Target, the glutaredoxin domain of Arabidopsis thaliana Glutaredoxin-C10: ESKIGRLISEHPVIIFTRFSSCCMCHVMKKLLSTVGVHPTVIEIDDGEIAYLAVEAAPVLFIGGTCVGGFESLVALHLSGQLIPRLVEVGALW

Starting antibody Fv: VH: QITLKESGPTLVKPTQTLTLTCTFSGFSLSELPVAVSWIRQPPGKALEWLASIDSNDHKYYNPSLKSRLTVTKDTSKNQVVLTMTNMDPVDTATYYCARADRRIFDYWGQGTLVTVSS VL: DIQMTQSPSSLSTSVGDRVTITCRASQDIDDDLAWYQQKPGKAPKLLIYDADKLQSGVASRFSGSGSGTDFTFTISSLQPEDVATYFCQQSYSDSLTFGQGTKLEIK

Structure prediction before any mutation:
């Protein structure tokens, strides 16, 4: 019922970030754009990051599941699992 | 070898429900990222995307028409079916089915003209 | 919805001329833009995807460019068989939209 929990459930691909202008957020958006996906980007504060129980921002969620930061996104892509996961949640078709 | 073909009535009366079937070959909806889509074109006018359905049974609808549209599939028959309710003369158009690959329509059927008239 | 506005709406020019058609999106759509050719009585044919990539089997006189909101489709040297209506389409969002079309004729 939290704002953050609702955002995660309502948006198939969402990035939470401290600053939407940050370099890591930009490169994450570029990688997703390369496969044809345009994530929802939400700026959050330190309290909201703590609520998410994640190590750092920016953090990506796909289909309600935490993927992590840029390195995790790259790993998901290089393993060949990014596109199937995006299709599974209806973000790519 | 990839082909799509639309079938269904060519004349529909106002208020009736239109049902169109797309039969395709040369690919399967189990292939990713692939969807089958419906697009219409009134005579002499722009193309308008209506609906799409993908291999995971996710359905995508044009927001301005979604209350009137239903798209379903029968994977064993390589068929996708569009239902559009409450037809009106302004819905007179050529209806196409097409394969979408990352939301780009790379293969199209020949289209079927549907006329809505008293 | 993302609105796609083409110009000109119609164009009449001579064989061998360079043809330029523009498409403007109501918001930034990156390079998620396709161009289609539709000859009278026929289904559309995909020519260009991702703004500047030529679809397999399409003649090299066709090209595209642009990103963001402003896109250009070019025929380097018009041929008689290029008489058609040309449409752009954004693939950025899940609510796909097309431009209104540009009808190309030969003088």
């Amino acid at each position: 019922e939290s704002k953050i929990g609702r955002l995660i459930s309502e948006h198939p691909v969402i990035i939470f970030t401290r600053f939407s202008s940050c370099c890591m957020c930009h490169v994450m958006k570029k990688l997703l754009s390369t496969v044809g996906v345009h994530p929802t980007v939400i700026e959050i504060d330190d309290g909201e990051i703590a609520y998410l129980a994640v190590e750092a921002a920016p953090v990506l969620f796909i289909g309600g599941t935490c993927v992590g930061g840029f390195e995790s996104l790259v790993a998901l892509h290089l393993s060949g699992q990014l596109i199937p996961r995006l299709v599974e949640v209806g973000a790519l078709w | 070898q990839i082909t799509l073909k639309e079938s269904g009535p060519t004349l529909v009366k106002p208020t009736q429900t239109l049902t169109l079937t797309c039969t395709f070959s040369g690919f399967s909806l189990s292939e990713l990222p692939v969807a089958v889509s419906w697009i219409r074109q009134p005579p002499g006018k722009a193309l308008e995307w209506l609906a799409s359905i993908d291999s995971n049974d996710h359905k995508y609808y044009n927001p301005s028409l979604k209350s009137r549209l239903t798209v379903t599939k029968d994977t064993s028959k390589n068929q996708v079916v569009l239902t559009m309710t409450n037809m009106d003369p302004v819905d007179t158009a050529t209806y196409y089915c097409a394969r979408a690959d990352r939301r780009i329509f790379d293969y199209w059927g020949q289209g079927t003209l549907v006329t809505v008239s008293s | 919805d993302i609105q796609m506005t083409q110009s000109p709406s119609s164009l009449s020019t001579s064989v061998g001329d360079r043809v330029t058609i523009t498409c403007r999106a109501s918001q930034d759509i990156d390079d998620d833009l396709a161009w289609y050719q539709q000859k009278p009585g026929k289904a559309p044919k995909l020519l260009i995807y991702d703004a500047d990539k030529l679809q397999s089997g399409v003649a090299s006189r066709f090209s595209g460019s642009g990103s963001g909101t402003d896109f250009t489709f070019t025929i380097s040297s018009l041929q008689p068989e290029d008489v058609a209506t040309y449409f752009c389409q954004q693939s950025y969002s899940d609510s796909l939209t097309f431009g209104q079309g540009t009808k190309l004729e030969i003088k």

The site combines two stretches of the target, each running from a helix into a loop: S33 to H38, and P84 to the terminal W93. In the starting design, target W93 sits among heavy-chain A35, W49, S52, Y60, A100 and R103 and light-chain D94 and L96. Target H38 meets light-chain D30, D32 and Y92.

Numbering is sequential along each chain, and the baseline is the best design so far. All structures and binding effects here are computed rather than measured, so they may be mistaken.

## Trial 1: Two arginines

The edits are heavy-chain Y60R / light-chain Y92R, replacing tyrosines that rest against target W93 and H38, respectively. Predicted binding is reduced, and the starting design stays. No reliable pose emerges. Losing aromatic packing at both patches is a plausible cause, but either edit could be responsible.

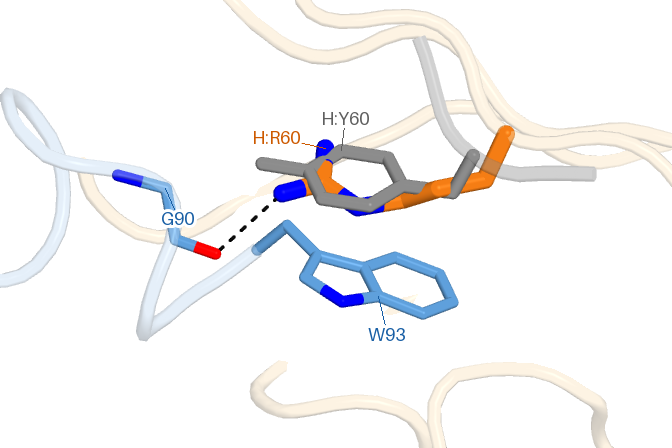
Heavy-chain Y60R beside target G90 and W93, with the old side chain gray, the new one orange and target residues blue. In every panel, a dashed line is a polar contact in that particular model; the text goes by what most predictions agree on, which may be fewer bonds.

## Trial 2: Threonine in CDR-H2

Heavy-chain Y60T changes only the tyrosine lying against target W93. Predicted affinity is lower, so the edit is dropped. The new contacts are uncertain, but threonine may be too short to cover the tryptophan's indole ring.

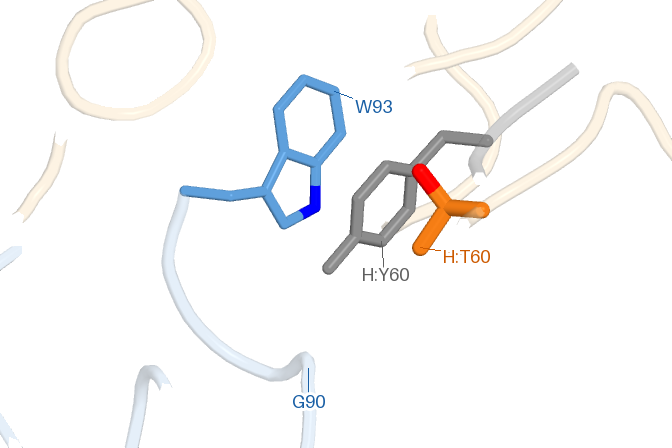
Heavy-chain Y60T with target G90 and W93.

## Trial 3: Phenylalanine in CDR-H2

Heavy-chain Y60F removes the hydroxyl from the same ring beside target W93. This design is predicted to bind more tightly and becomes the baseline. F60 still touches W93 and now also lies against target G90. Glycine leaves its backbone exposed, and a ring with no hydroxyl to accommodate may settle more closely onto it.

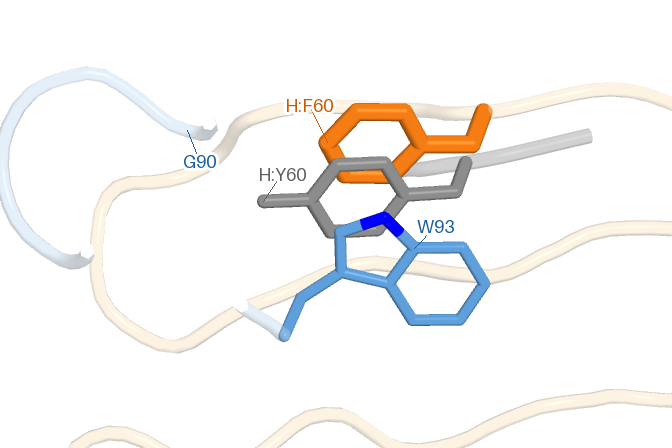
Heavy-chain Y60F with target G90 and W93.

## Trial 4: Both CDR3 loops

In heavy-chain F105L / light-chain S93D, neither original residue touches the target consistently. Predicted binding is essentially unchanged, and the baseline stays. The replacements make no lasting contact either. Elsewhere, heavy-chain D54 picks up target W93, while heavy-chain W49 loses W93 and F60 loses target G90, shifts that apparently have little net effect.

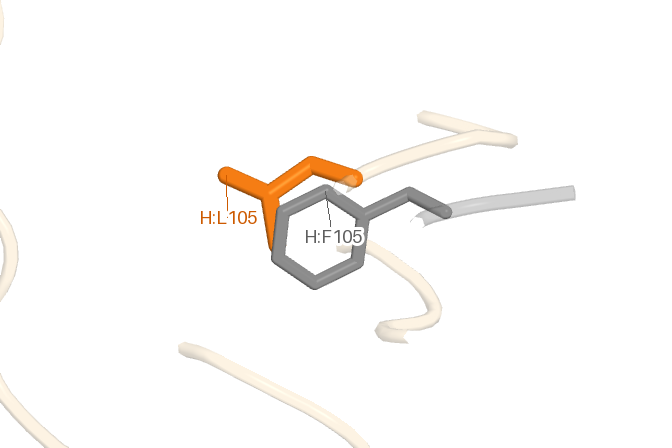
Heavy-chain F105L, with no target residue near enough to draw.

## Trial 5: Histidine and leucine

Heavy-chain F60H / light-chain D32L alters the ring over target G90 and W93 and the aspartate that hydrogen-bonds to target H38. By the model, the pair is less likely to bind, and it is not kept.

H60 holds both contacts, but light-chain L32 offers H38 only packing, and light-chain D94 loses its hydrogen bond to W93. Heavy-chain D54 gains contact with W93, and heavy-chain H58 bonds to the G90 backbone. The lost bonds may outweigh these gains, though the two edits cannot be separated.

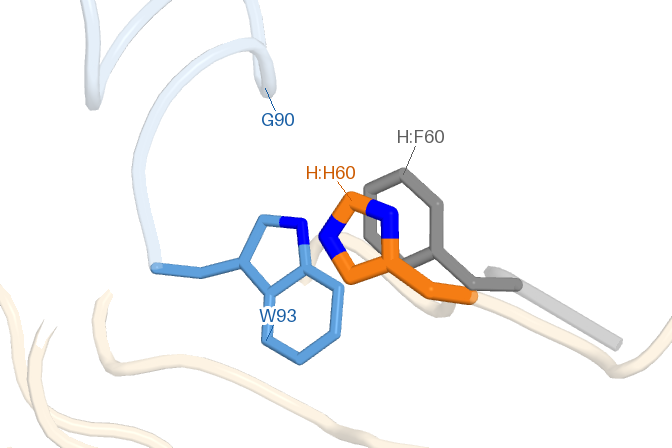
Heavy-chain F60H with target G90 and W93.

## Trial 6: Methionine and leucine

Next comes heavy-chain D54M/R102L. D54 only grazes target V87 and W93, whereas R102 lies against target L92 and shares a backbone-to-backbone hydrogen bond with W93. Predicted affinity is far lower, and both edits are discarded. There is no dependable pose to show which of these charged-to-nonpolar swaps matters more.

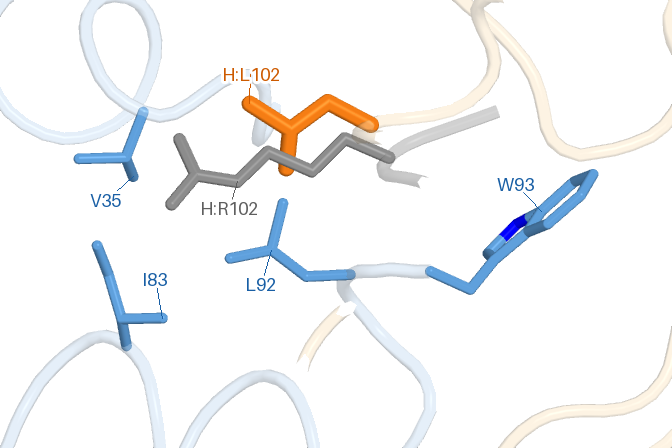
Heavy-chain R102L with target V35, I83, L92 and W93.

## Trial 7: Arginine in CDR-H2

Heavy-chain F60R replaces the ring touching target G90 and W93. Predicted binding is about the same, so F60 stays.

R60 lies along W93 and hydrogen-bonds to the G90 backbone, while heavy-chain A35 and A100 lose contact with W93. Arginine's length and flat, polar tip seem able to stand in for a ring. That casts suspicion on light-chain Y92R in trial 1.

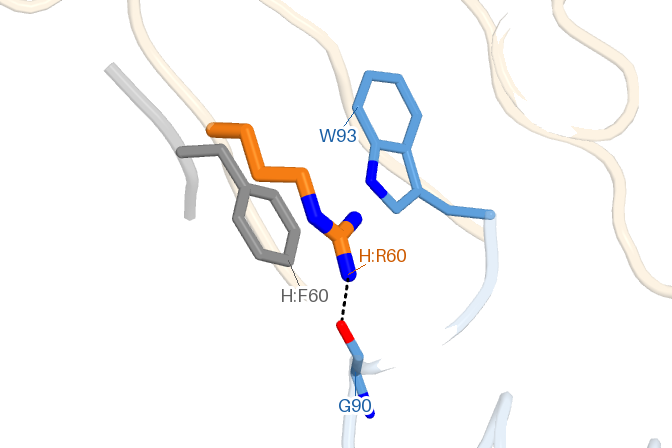
Heavy-chain F60R with target G90 and W93.

## Trial 8: Glutamate and methionine

Heavy-chain D101E / light-chain D94M changes two aspartates near target W93: D101 brushes it, and D94 hydrogen-bonds to it. The variant is predicted to bind more weakly and is set aside. Its pose is unresolved. Methionine is a poor substitute for a carboxylate as a hydrogen-bond acceptor, which may contribute.

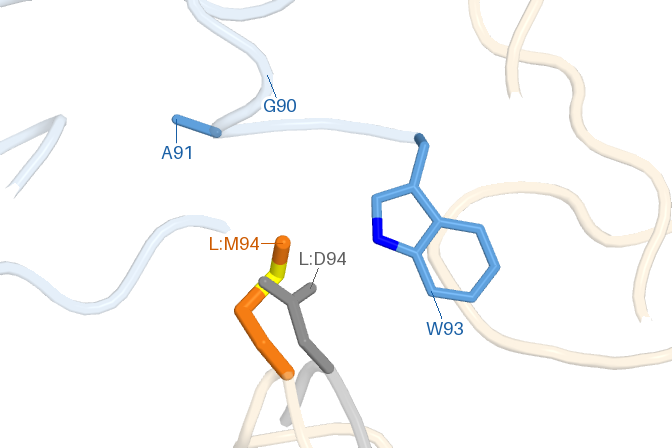
Light-chain D94M with target G90, A91 and W93.

## Trial 9: Tyrosine and asparagine

Heavy-chain D54Y / light-chain D94N replaces one aspartate at the fringe of target V87 and W93 and another bonded to W93. Predicted binding is sharply reduced, leaving the baseline in place. The model finds no convincing arrangement. Tyrosine might crowd the site, or the lost negative charges might matter, but no contacts support either guess.

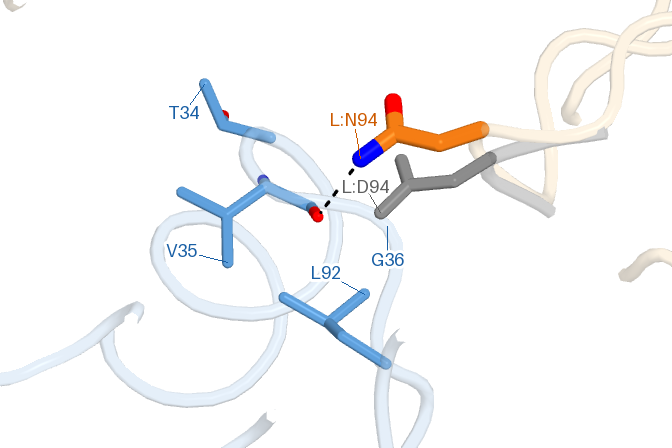
Light-chain D94N, with the old binder laid onto the new pose, near target T34, V35, G36 and L92.

## Trial 10: Isoleucine in CDR-H3

Heavy-chain R102I swaps the arginine that touches target L92 and pairs its backbone with that of target W93. Predicted affinity is lower, and R102 is retained.

I102 preserves the backbone bond but loses the L92 contact. New hydrogen bonds appear from heavy-chain H58 to the target G90 backbone and from the light-chain Y92 backbone to target H38. The shorter, branched side chain probably lacks arginine's reach, and in this setting the new bonds do not seem to compensate.

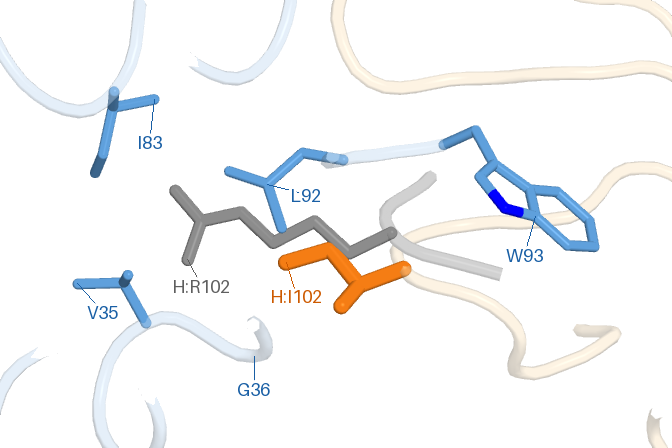
Heavy-chain R102I with target V35, G36, I83, L92 and W93.

## Trial 11: Tyrosine in CDR-H3

Heavy-chain D101Y puts a large ring where aspartate only skims target W93. Predicted binding is effectively unchanged, and the edit is not carried forward. Y101 has just as little contact, suggesting that this side chain points mostly away from the target.

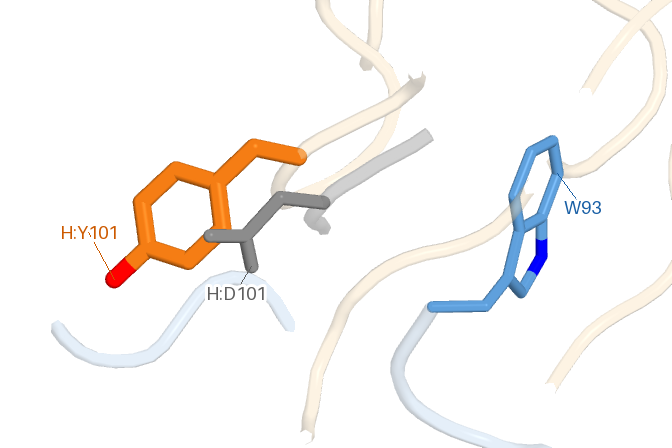
Heavy-chain D101Y with target W93.

## Trial 12: Two aromatic rings

Heavy-chain R102F / light-chain L96Y changes the arginine contacting target L92 and W93 and a leucine packed against W93. By the model, this design is much less likely to bind, so the baseline holds. No trustworthy contacts are available. Two rigid rings may be hard to fit around W93, but that is conjecture.

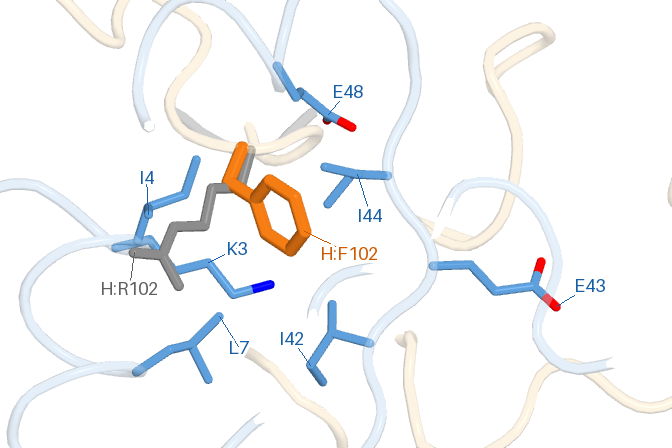
Heavy-chain R102F, with the old binder laid onto the new pose, near target K3, I4, L7, I42, E43, I44 and E48.

## Trial 13: Valine and leucine

In heavy-chain S37V / light-chain Y92L, the original serine scarcely reaches target W93, and the tyrosine rests on target H38. Predicted binding is reduced, and neither edit is kept. The pose is uncertain. Leucine may match histidine's flat face less well than tyrosine does, although the valine could also be responsible.

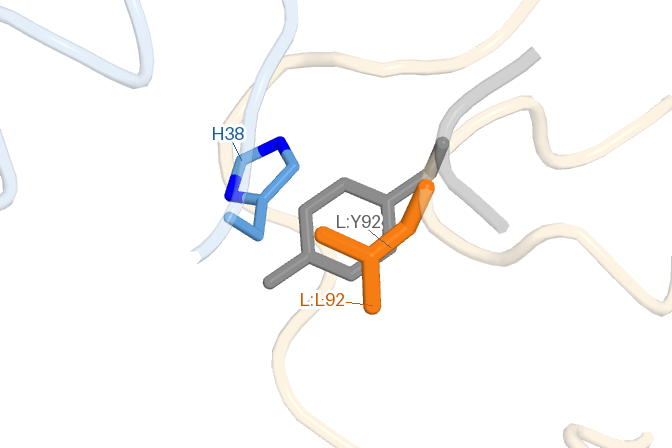
Light-chain Y92L with target H38.

## Trial 14: Isoleucine and serine

Heavy-chain R102I / light-chain Y92S revisits the arginine at target L92 and W93 and shrinks the tyrosine at target H38. Predicted affinity is about level with the baseline, which stays.

I102 again keeps only its backbone bond, and light-chain S92 bonds to H38 through its own backbone. Light-chain D28 gains a salt bridge to target K30, while heavy-chain L32 and F105 reach target E88 and W93, respectively. Light-chain D32 and D94 lose their hydrogen bonds, and heavy-chain A35 leaves W93. Since R102I alone lowers predicted affinity, Y92S appears to offset it, perhaps by letting the interface resettle.

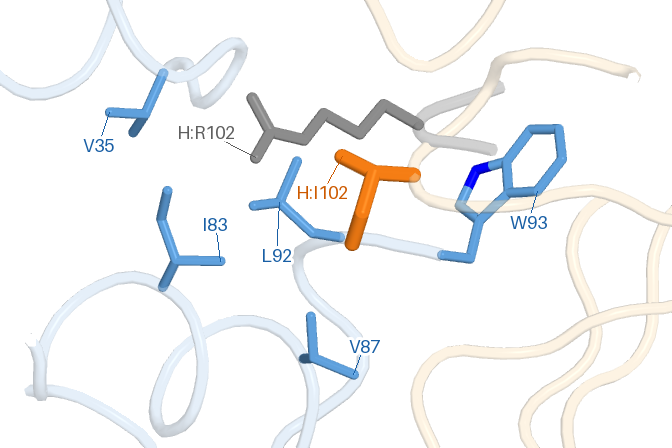
Heavy-chain R102I with target V35, I83, V87, L92 and W93.

## Trial 15: Asparagine in CDR-L3

Light-chain Y92N changes only the ring against target H38. The design is predicted to bind more weakly, so Y92 remains.

N92 still touches H38, and light-chain D32 now packs there too. Light-chain D30 gains a salt bridge to target K30, and heavy-chain H58 bonds to the target G90 backbone. However, hydrogen bonds disappear between heavy-chain R103 and the target G36 backbone, and between light-chain D94 and target W93. The tyrosine may help position these neighbors in the baseline arrangement.

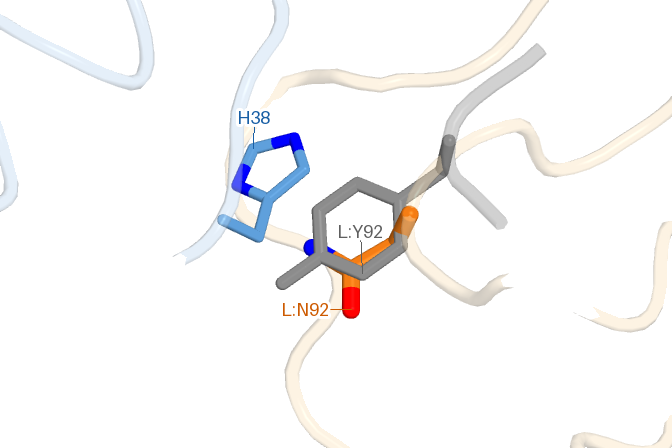
Light-chain Y92N with target H38.

## Trial 16: Adjacent CDR-H3 positions

Heavy-chain A100T/D101N replaces an alanine packed against target W93 and the aspartate that grazes it. Predicted binding is improved, and both edits join Y60F in the baseline.

T100 and N101 make the same contacts as their predecessors, so the contacts do not explain the gain. Threonine may fill the space beside the indole better, or removing a charge may help. Neither edit is tested alone.

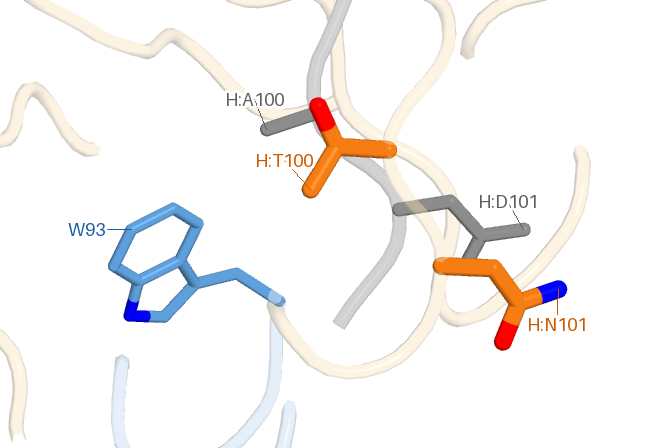
Heavy-chain A100T/D101N with target W93.

## Trial 17: Tryptophan and serine

Heavy-chain F60W / light-chain D32S enlarges the ring on target G90 and W93 and shortens the hydrogen-bond partner of target H38. Predicted affinity is slightly higher, and both edits enter the baseline.

W60 and S32 preserve those interactions, while heavy-chain R102 loses a hydrogen bond to the target T34 backbone. A broader ring or a neutral partner for H38 could account for the small gain.

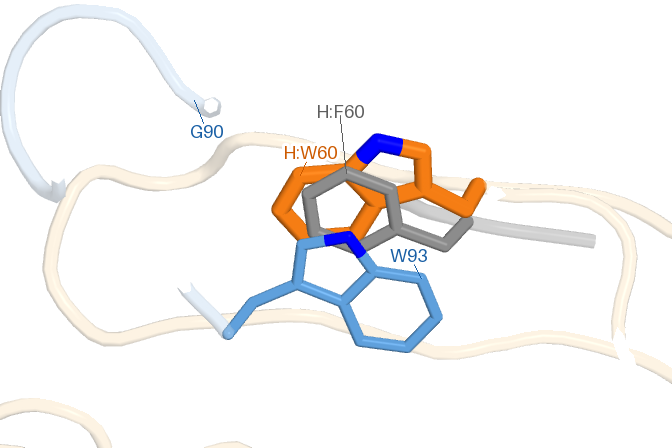
Heavy-chain F60W with target G90 and W93.

## Trial 18: Histidine and glycine

Heavy-chain W60H/D106G changes the ring spanning target G90 and W93, plus an aspartate with no persistent target contact. Predicted binding is reduced, and the pair is dropped.

H60 touches only W93, and G106 stays out of contact. Light-chain D94 loses W93 entirely, and light-chain D30 loses target H38, while heavy-chain P33 reaches target I83 and heavy-chain N56 reaches target V87 and E88. The binder seems to shift toward that helix, whether from the smaller ring or a more flexible CDR-H3.

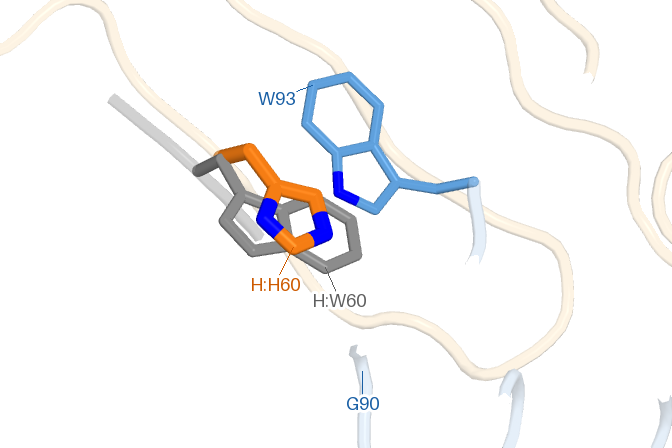
Heavy-chain W60H with target G90 and W93.

## Trial 19: Arginine and asparagine

Heavy-chain W60R / light-chain D94N replaces the ring on target G90 and W93 and the aspartate that touches and hydrogen-bonds to W93. Predicted affinity is far lower, and the baseline stands.

R60 packs against W93 and bonds to the G90 backbone, and N94 keeps the aspartate's contacts. Light-chain D30 loses target H38, but heavy-chain P33, H58 and R102 gain contacts, so the pattern hardly explains so large a drop. Arginine is tolerated in trial 7, whereas every pair replacing D94 fares poorly. That suggests its charge matters, although no trial isolates it.

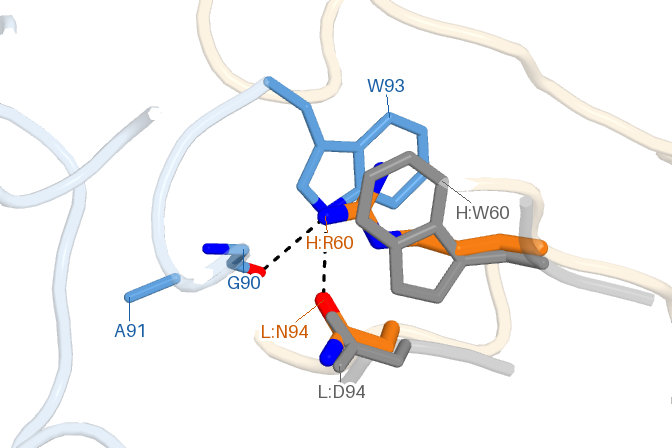
Heavy-chain W60R / light-chain D94N with target G90, A91 and W93.

## The resulting design

The overall best comes from trial 17 and carries heavy-chain Y60W/A100T/D101N with light-chain D32S. It is predicted to bind far more tightly than the start, with moderate confidence in the modelled interface.

Final sequence: VH: QITLKESGPTLVKPTQTLTLTCTFSGFSLSELPVAVSWIRQPPGKALEWLASIDSNDHKWYNPSLKSRLTVTKDTSKNQVVLTMTNMDPVDTATYYCARTNRRIFDYWGQGTLVTVSS VL: DIQMTQSPSSLSTSVGDRVTITCRASQDIDDSLAWYQQKPGKAPKLLIYDADKLQSGVASRFSGSGSGTDFTFTISSLQPEDVATYFCQQSYSDSLTFGQGTKLEIK

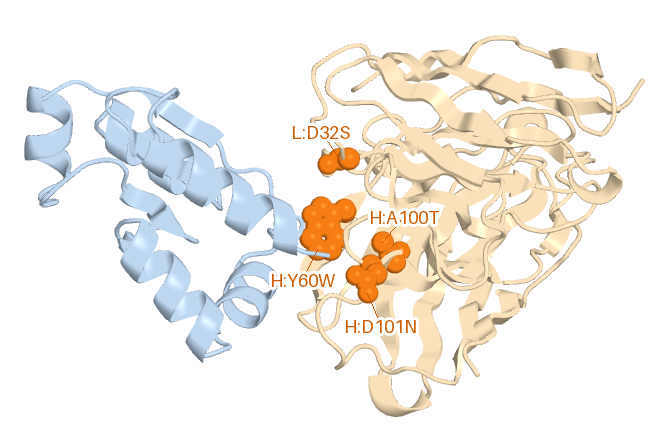
The whole final complex, with the target pale blue, the binder pale orange and side chains that differ from the start as orange spheres.

## What this target wants

The predictions favor a snug enclosure around target W93. Heavy-chain position 60 does best with phenylalanine or tryptophan, spanning target G90 and W93. Arginine can match phenylalanine, but threonine is disfavored, as are both pairs containing histidine. Small residues at heavy-chain 35, 52 and 100 and light-chain L96 line the enclosure, with heavy-chain T100 and N101 favored as a pair.

Exposed target backbone supplies much of the polar contact. In the final model, heavy-chain R102 bonds to target V35 and W93, heavy-chain R103 to target G36, A91 and W93, and heavy-chain H58 to target E88, though R103 and H58 are never varied. At target H38, the predictions favor a small hydrogen-bonding residue at light-chain 32 and tyrosine at light-chain 92.

The predictions argue against replacing light-chain D94 or putting bulky residues at heavy-chain 54, although both warnings rest on paired edits. Hydrophobic replacements for heavy-chain R102 are also best avoided: only isoleucine combined with light-chain Y92S leaves predicted binding about unchanged.